User: The target is the thiamine biosynthesis protein ThiS from Thermodesulfobacteriota: MVIVNFRLSEIGRVVISLNDPEKWETLVQRCAARSAIELGTILAVRRGRLLQGDDLVADGDEIEVFPALSGG

The starting binder is a nanobody: QVQLVESGGGLVQAGGSLRLSCAASGRTFSIEATGWFRQAPGKEREFVAAIASSDGSTYYADSVKGRFTISRDNAKNTVYLQMNSLKPEDTAVYYCAADEIYIPTRRESAFQYWGQGTQVTVSS

Computed backbone of the complex, before any changes:
């Protein structure tokens, strides 16, 4: 399974069954759509490194997601 | 890709118990969330309970907490709803729903696959 923890968000802790690797940008949008919560700009971290939209997410990953502070 | 079939509905007296089953078939390895919704005549469909496959996390509507228990048998790809202390207001068609993503939410939009429903009637 993949765990995505949406910190400081009503979405919360999401559990996803993945059989094959999936791009982060696709996965995060599926989570947002299911929750019916619009995501603003976010930062995602996996094992202490920033996760980019085209990075692959696979079984066993745990991702921390934070609202980005863009300064507007 | 995933089919859900409910069973176990029927007529029961108030105060009684009933167990609903939701059997999943097809690409069942992709299911992470399974839940139950119900719809009484003339009312909107409402959330009852949900369970996550991987860690067994559960989420219940306030109206059923303490009376209903959702559980999963992984070997059978089947989710159960044990309904105890049934009341006439529990009378409804009960629908099984499932999705690849578990979010602790009451929203129907969180569930992609739906069963046909099973009737539960609670008589006084």
């Amino acid at each position: 399974m993949v765990i995505v923890n949406f910190r400081l968000s009503e979405i919360g802790r999401v559990v996803i069954s993945l059989n094959d690797p999936e791009k982060w940008e696709t996965l995060v949008q599926r989570c947002a759509a299911r929750s019916a919560i619009e995501l603003g700009t976010i930062l995602a971290v996996r094992r202490g490194r920033l996760l980019q939209g085209d990075d692959l997410v696979a079984d066993g990953d745990e991702i921390e997601v934070f609202p980005a502070l863009s300064g507007g | 890709q995933v089919q859900l079939v409910e069973s176990g509905g029927g007529l029961v007296q108030a105060g009684g118990s009933l167990r609903l089953s939701c059997a999943a078939s097809g690409r069942t390895f992709s299911i992470e969330a399974t839940g139950w919704f119900r719809q009484a005549p003339g009312k909107e469909r409402e959330f009852v309970a949900a369970i996550a496959s991987s860690d067994g996390s559960t989420y219940y509507a306030d109206s059923v907490k303490g009376r209903f228990t959702i559980s999963r048998d992984n070997a059978k790809n089947t989710v159960y709803l044990q309904m105890n202390s049934l009341k006439p207001e529990d009378t409804a068609v009960y629908y099984c729903a499932a999705d690849e993503i578990y979010i602790p939410t009451r929203r129907e939009s969180a569930f992609q696959y739906w069963g046909q429903g099973t009737q539960v009637t609670v008589s006084s």

Where do they meet?

Reply: The binder's CDR3 lies along the target's R13–I16 strand and against the helix bearing R30, C31, R34 and S35. CDR1 and CDR2 reach the strand and the target's nearby M1, S17 and N19. Numbering is sequential along each chain, with no antibody scheme. All structures and binding effects here are computed, not measured.

User: What do E32→S in CDR1 and R107→Y in CDR3 do?

Reply: Predicted binding is reduced. E32 originally touches target V15 and hydrogen-bonds to S17, while R107 reaches S35 and A36. The variant cannot be placed reliably, so its contacts are unknown and the start remains the incumbent.

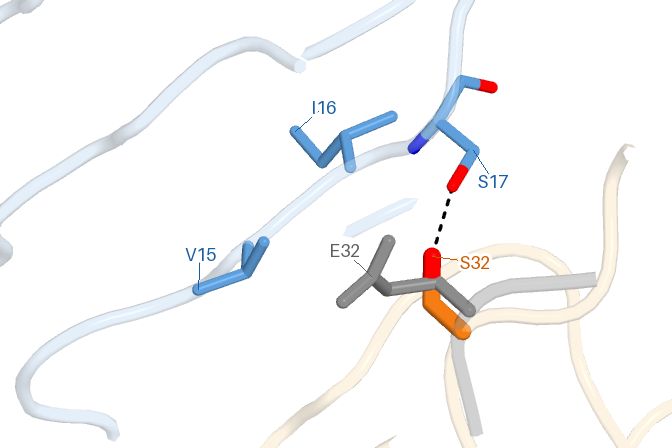
E32→S beside target V15, I16 and S17, with the old side chain gray, the new orange and target residues blue. Here and below, any dashes link polar atoms that lie close in one sampled model; only those that persist from model to model count as bonds in the text.

User: And D99→W with P104→V, both in CDR3?

Reply: This variant is far less likely to bind, by the model, and its pose is uncertain. Tryptophan cannot reproduce D99's salt bridge to target R34, a plausible cost, though P104, which grazes I11 and R13, changes too.

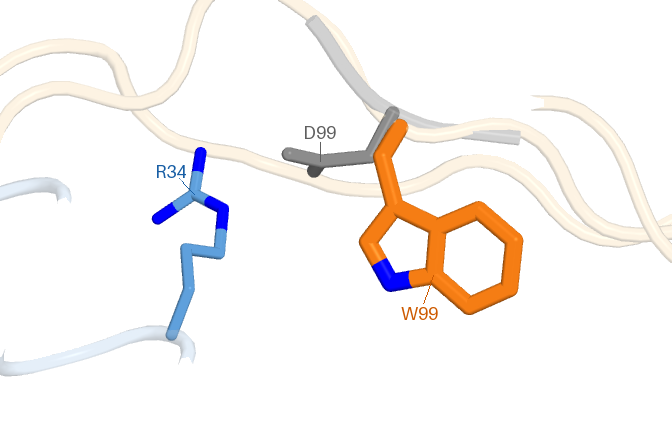
D99→W near target R34, with the variant laid onto the earlier pose.

User: What about S53→R in CDR2 with E100→D in CDR3?

Reply: Predicted binding is improved, making this the incumbent. R53 hydrogen-bonds to target S17, where serine had no steady contact. The shorter D100 keeps the backbone bond to S17 and salt bridge to R30, and adds a bridge to R34. Either replacement could be responsible.

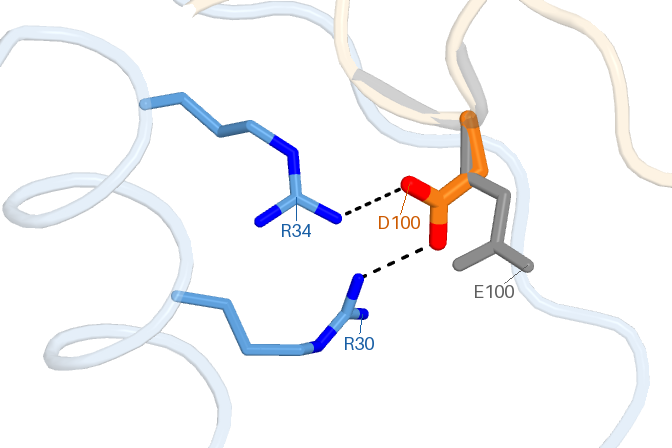
E100→D with target R30 and R34.

User: How do F29→N in CDR1 and R106→T in CDR3 fare?

Reply: They come out ahead in the prediction and are carried forward. F29's contact with target N19 gives way to a light brush with S17 and N19. Neither residue at 106 makes steady contact, and binder S109 loses a bond to R34's backbone, so the contacts do not explain the gain.

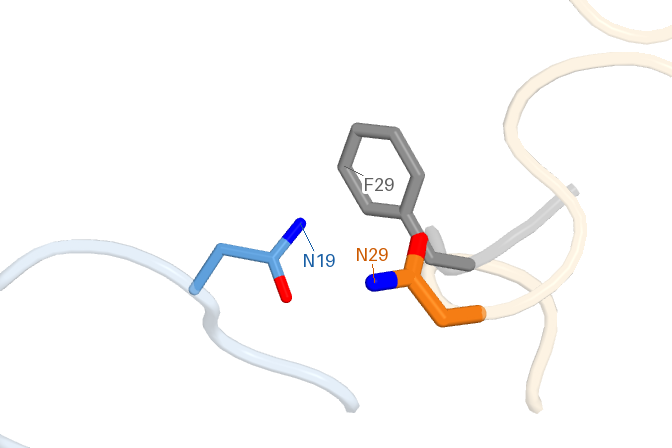
F29→N beside target N19.

User: What does E32→S do alone?

Reply: Predicted binding is greatly reduced. Serine only skims the target strand, giving up glutamate's V15 contact and S17 hydrogen bond. Binder R53 also loses S17, and D55 its salt bridge to R13, suggesting a wider loosening.

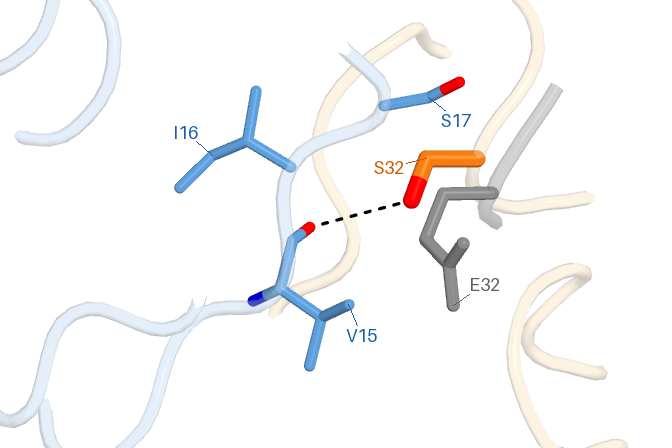
E32→S with target V15, I16 and S17.

User: And I101→D in CDR3?

Reply: It comes out behind in the prediction. Isoleucine nestles among target I16, R30, C31 and R34; aspartate retains only I16 and bonds to S17's backbone. Binder E32 and R53 lose their S17 bonds. Despite the arginines, this spot probably suits a hydrophobic side chain.

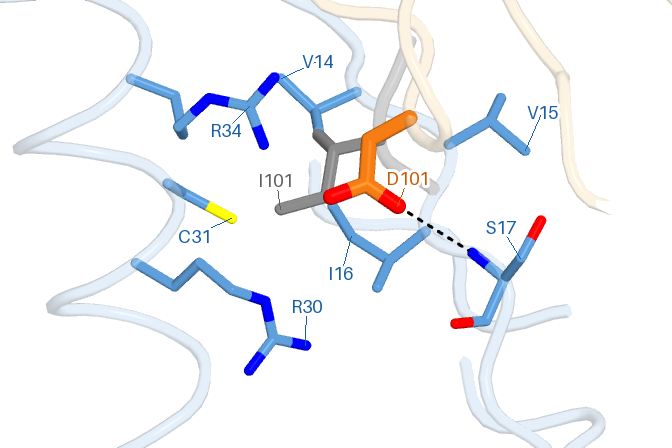
I101→D among target V14–S17, R30, C31 and R34.

User: What happens with S109→Q in CDR3?

Reply: The variant is more likely to bind, by the model, and becomes the incumbent. Serine grazes target A33 and R34, glutamine just R34. Binder R107 gains a bond to R34's backbone while I103 loses S35, so the benefit may be indirect.

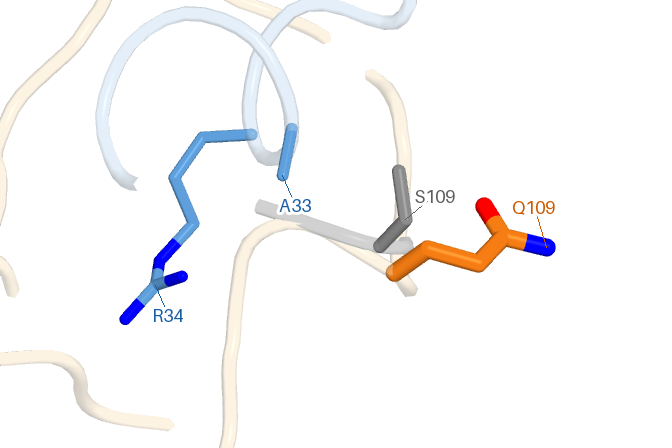
S109→Q near target A33 and R34.

User: What about Y102→F with R107→Y?

Reply: Predicted binding is essentially unchanged, so the incumbent stays. F102 keeps the backbone bond to target V15, which needs no hydroxyl. Y107 gives up arginine's contacts with R34, S35 and A36, perhaps offset by binder I103 gaining I11 and S35, and T105 bonding to E10's backbone.

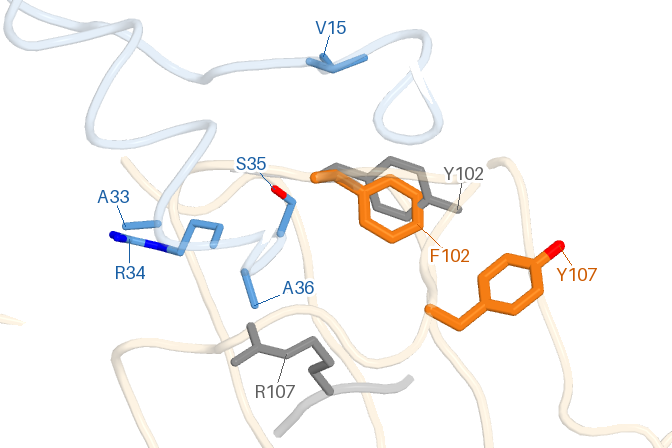
Y102→F and R107→Y with target V15 and A33–A36.

User: And A110→W in CDR3?

Reply: Predicted binding is reduced. Tryptophan keeps alanine's contact with target R34 and adds a backbone bond there, but binder R107 loses R34 and A36. The bulky ring may displace the arginine.

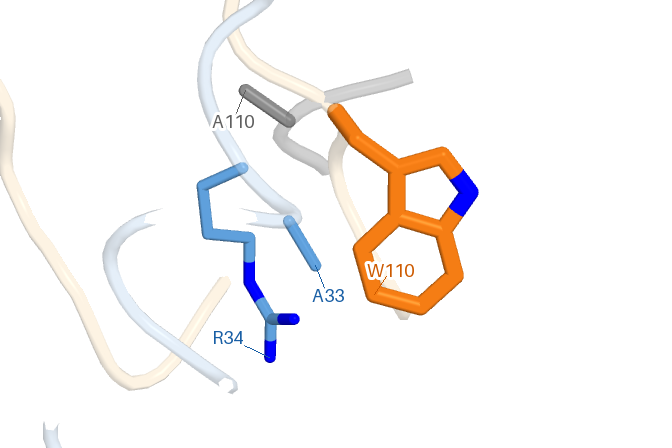
A110→W beside target A33 and R34.

User: How does E32→S fare on this incumbent?

Reply: It comes out about level in the prediction and is not kept. Here glutamate touches target V15 without bonding to S17, so there may be less to lose. Serine bonds to V15's backbone, while binder R53 loses S17 and S54 loses M1.

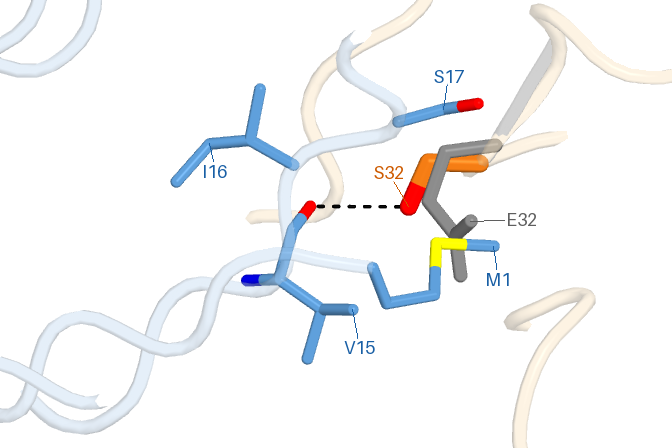
E32→S with target M1 and V15–S17.

User: What about R27→K in CDR1?

Reply: Predicted binding is about the same, and R27 stays. Arginine only brushes target N19 and lysine makes no steady contact, consistent with a peripheral position.

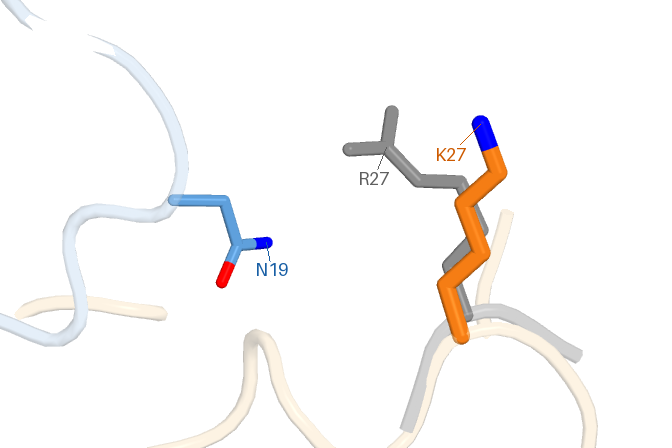
R27→K near target N19.

User: And D100→A?

Reply: It falls far behind in the prediction. Alanine preserves the backbone bond to target S17 but loses the salt bridges to R30 and R34, which points to the negative charge as the important feature.

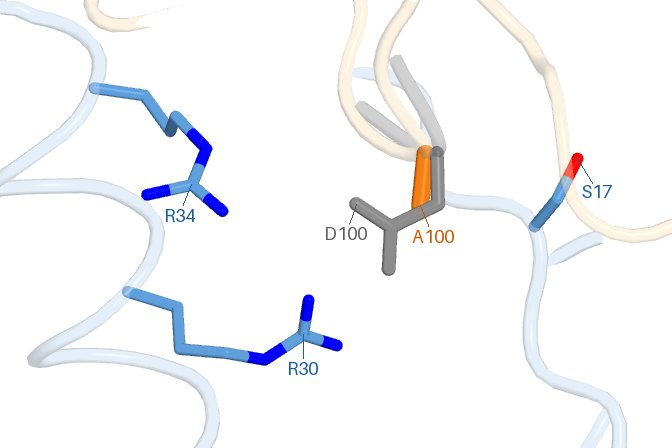
D100→A with target S17, R30 and R34.

User: What does P104→K do?

Reply: Predicted binding is improved, and this becomes the incumbent. Proline grazes target R13, whereas lysine has no steady partner. Contacts do not explain it; removing proline's backbone constraint might help the loop settle.

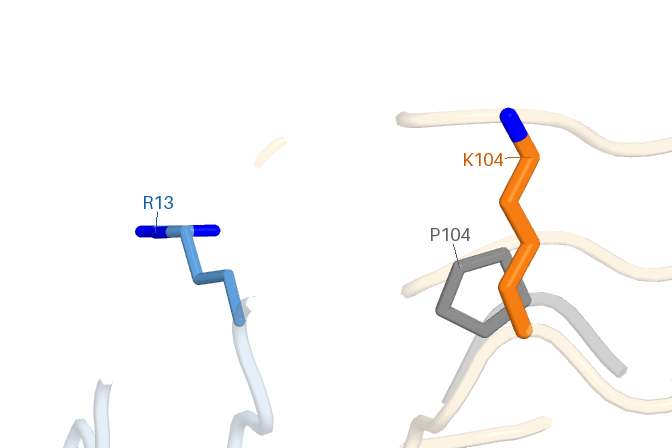
P104→K near target R13.

User: How about I101→L with I103→V in CDR3?

Reply: The pair is less likely to bind, by the model. L101 keeps isoleucine's partners and adds target V14, but the smaller V103 holds I11 and V14 while losing R34 and S35. Binder N29 loses a backbone bond to S17 as E32 gains a bond to that residue. Shortening 103 may be the cost, though it is not isolated.

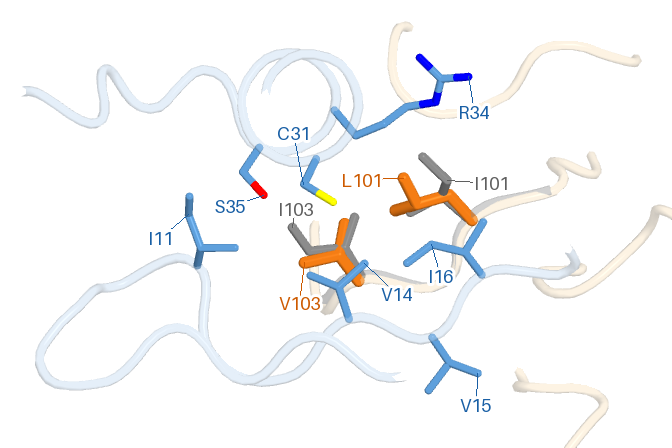
I101→L and I103→V among target I11, V14–I16, C31, R34 and S35.

User: And R107→Y alone?

Reply: Predicted binding is sharply reduced. Arginine bonds to the backbone of target A33 and R34 and rests against A36; tyrosine makes no steady contact. Binder K104 moves against the like-charged R13, and R53 and D55 lose their bonds. The earlier tolerance, with F102 and P104, suggests that the cost depends on the surrounding loop.

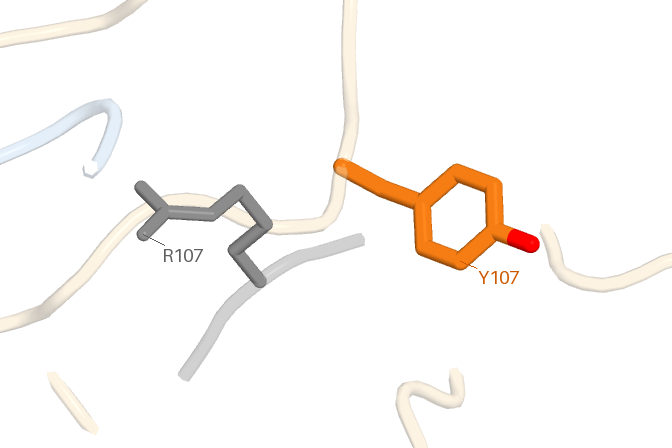
R107→Y, with the old binder laid onto the new pose and no target residue close enough to draw.

User: What about E32→S and R107→Y together on this incumbent?

Reply: They come out far behind in the prediction. S32 trades target V15 for hydrogen bonds to S17, and Y107 again loses the helix end. Binder K104 and A110 gain backbone bonds, but N29, R53 and D55 lose their polar links, much as R53 and D55 do with R107→Y alone.

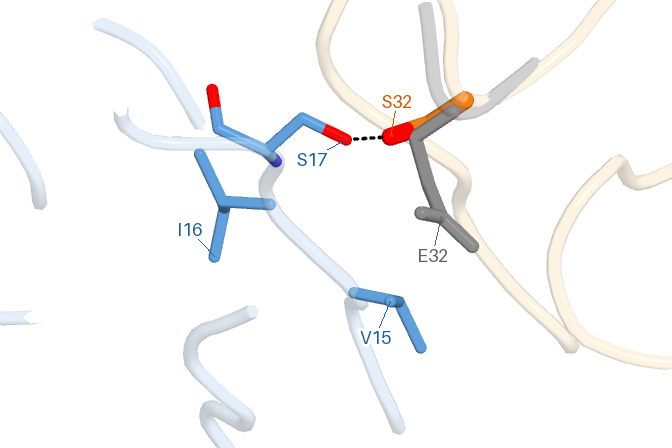
E32→S beside target V15, I16 and S17.

User: And E32→L with Y102→V?

Reply: This variant is much less likely to bind, by the model. Both original residues contact target V15, E32 by touch and Y102 through its backbone. With no dependable pose for the variant, the cause stays open.

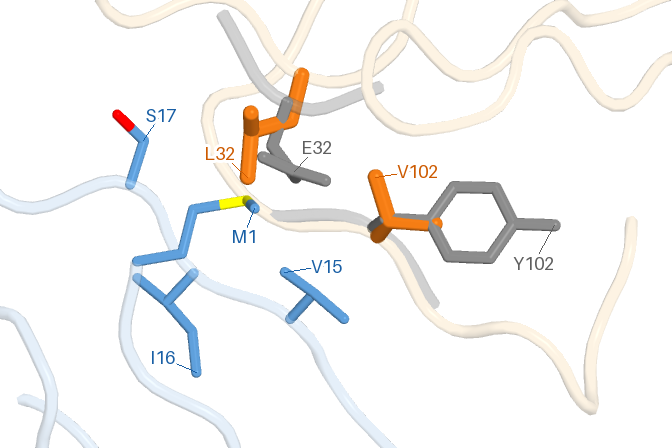
E32→L and Y102→V with target M1 and V15–S17.

User: What do S30→L and I31→G in CDR1 do?

Reply: Predicted binding is reduced. Their light contacts around target S17 vanish. Binder E32 gains a bond to S17, but N29 loses its own and R107 loses A33. A change in loop shape is one possible reason.

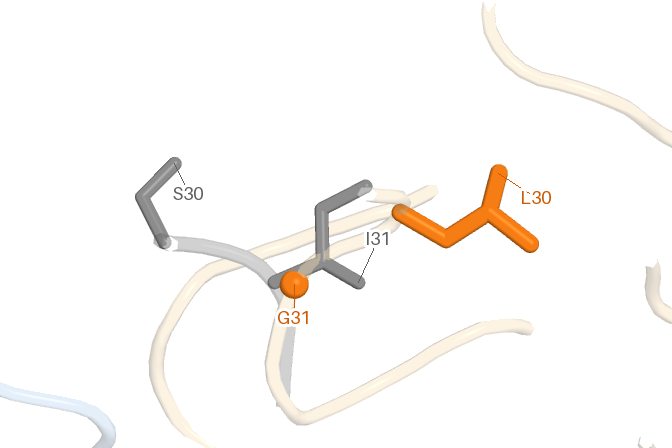
S30→L and I31→G, with the old binder laid onto the new pose and no target residue close enough to draw.

User: And E32→S alone on this incumbent?

Reply: Predicted binding is roughly unchanged, so E32 stays. Serine exchanges contact with target V15 for a bond to its backbone, perhaps offsetting binder R53's loss of S17 and D55's loss of R13.

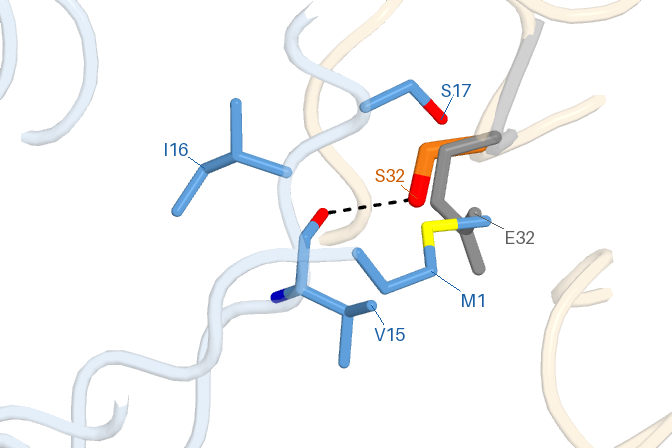
E32→S near target M1 and V15–S17.

User: Which design is best overall, and what does this target want?

Reply: The best carries F29→N, S53→R, E100→D, P104→K, R106→T and S109→Q. Its predicted binding is greatly improved over the start, with a confidently modelled interface.

Its sequence is: QVQLVESGGGLVQAGGSLRLSCAASGRTNSIEATGWFRQAPGKEREFVAAIARSDGSTYYADSVKGRFTISRDNAKNTVYLQMNSLKPEDTAVYYCAADDIYIKTTREQAFQYWGQGTQVTVSS

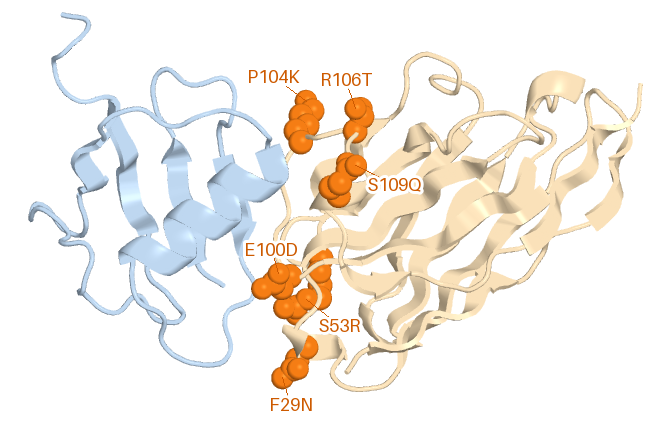
The final complex, with the target pale blue, the binder pale orange and side chains differing from the start as orange spheres.

The predictions favor a CDR3 that engages both strand and helix. Binder position 100 needs an acid facing target R30 and R34, with D99 also bridging to R34. Isoleucines at 101 and 103 supply hydrophobic contact between strand and helix, while the backbones of 100 and 102 pair with S17 and V15. Arginine at 107 holds the helix end, and a small residue at 110 seems to leave it room. From CDR2, R53 reaches target S17 and D55 pairs with R13.

The predictions argue against removing the charge at 100, putting an acid at 101 or adding bulk at 110. Serine at 32 and tyrosine at 107 range from neutral to very costly depending on the design, and neither appears in a variant that comes out ahead.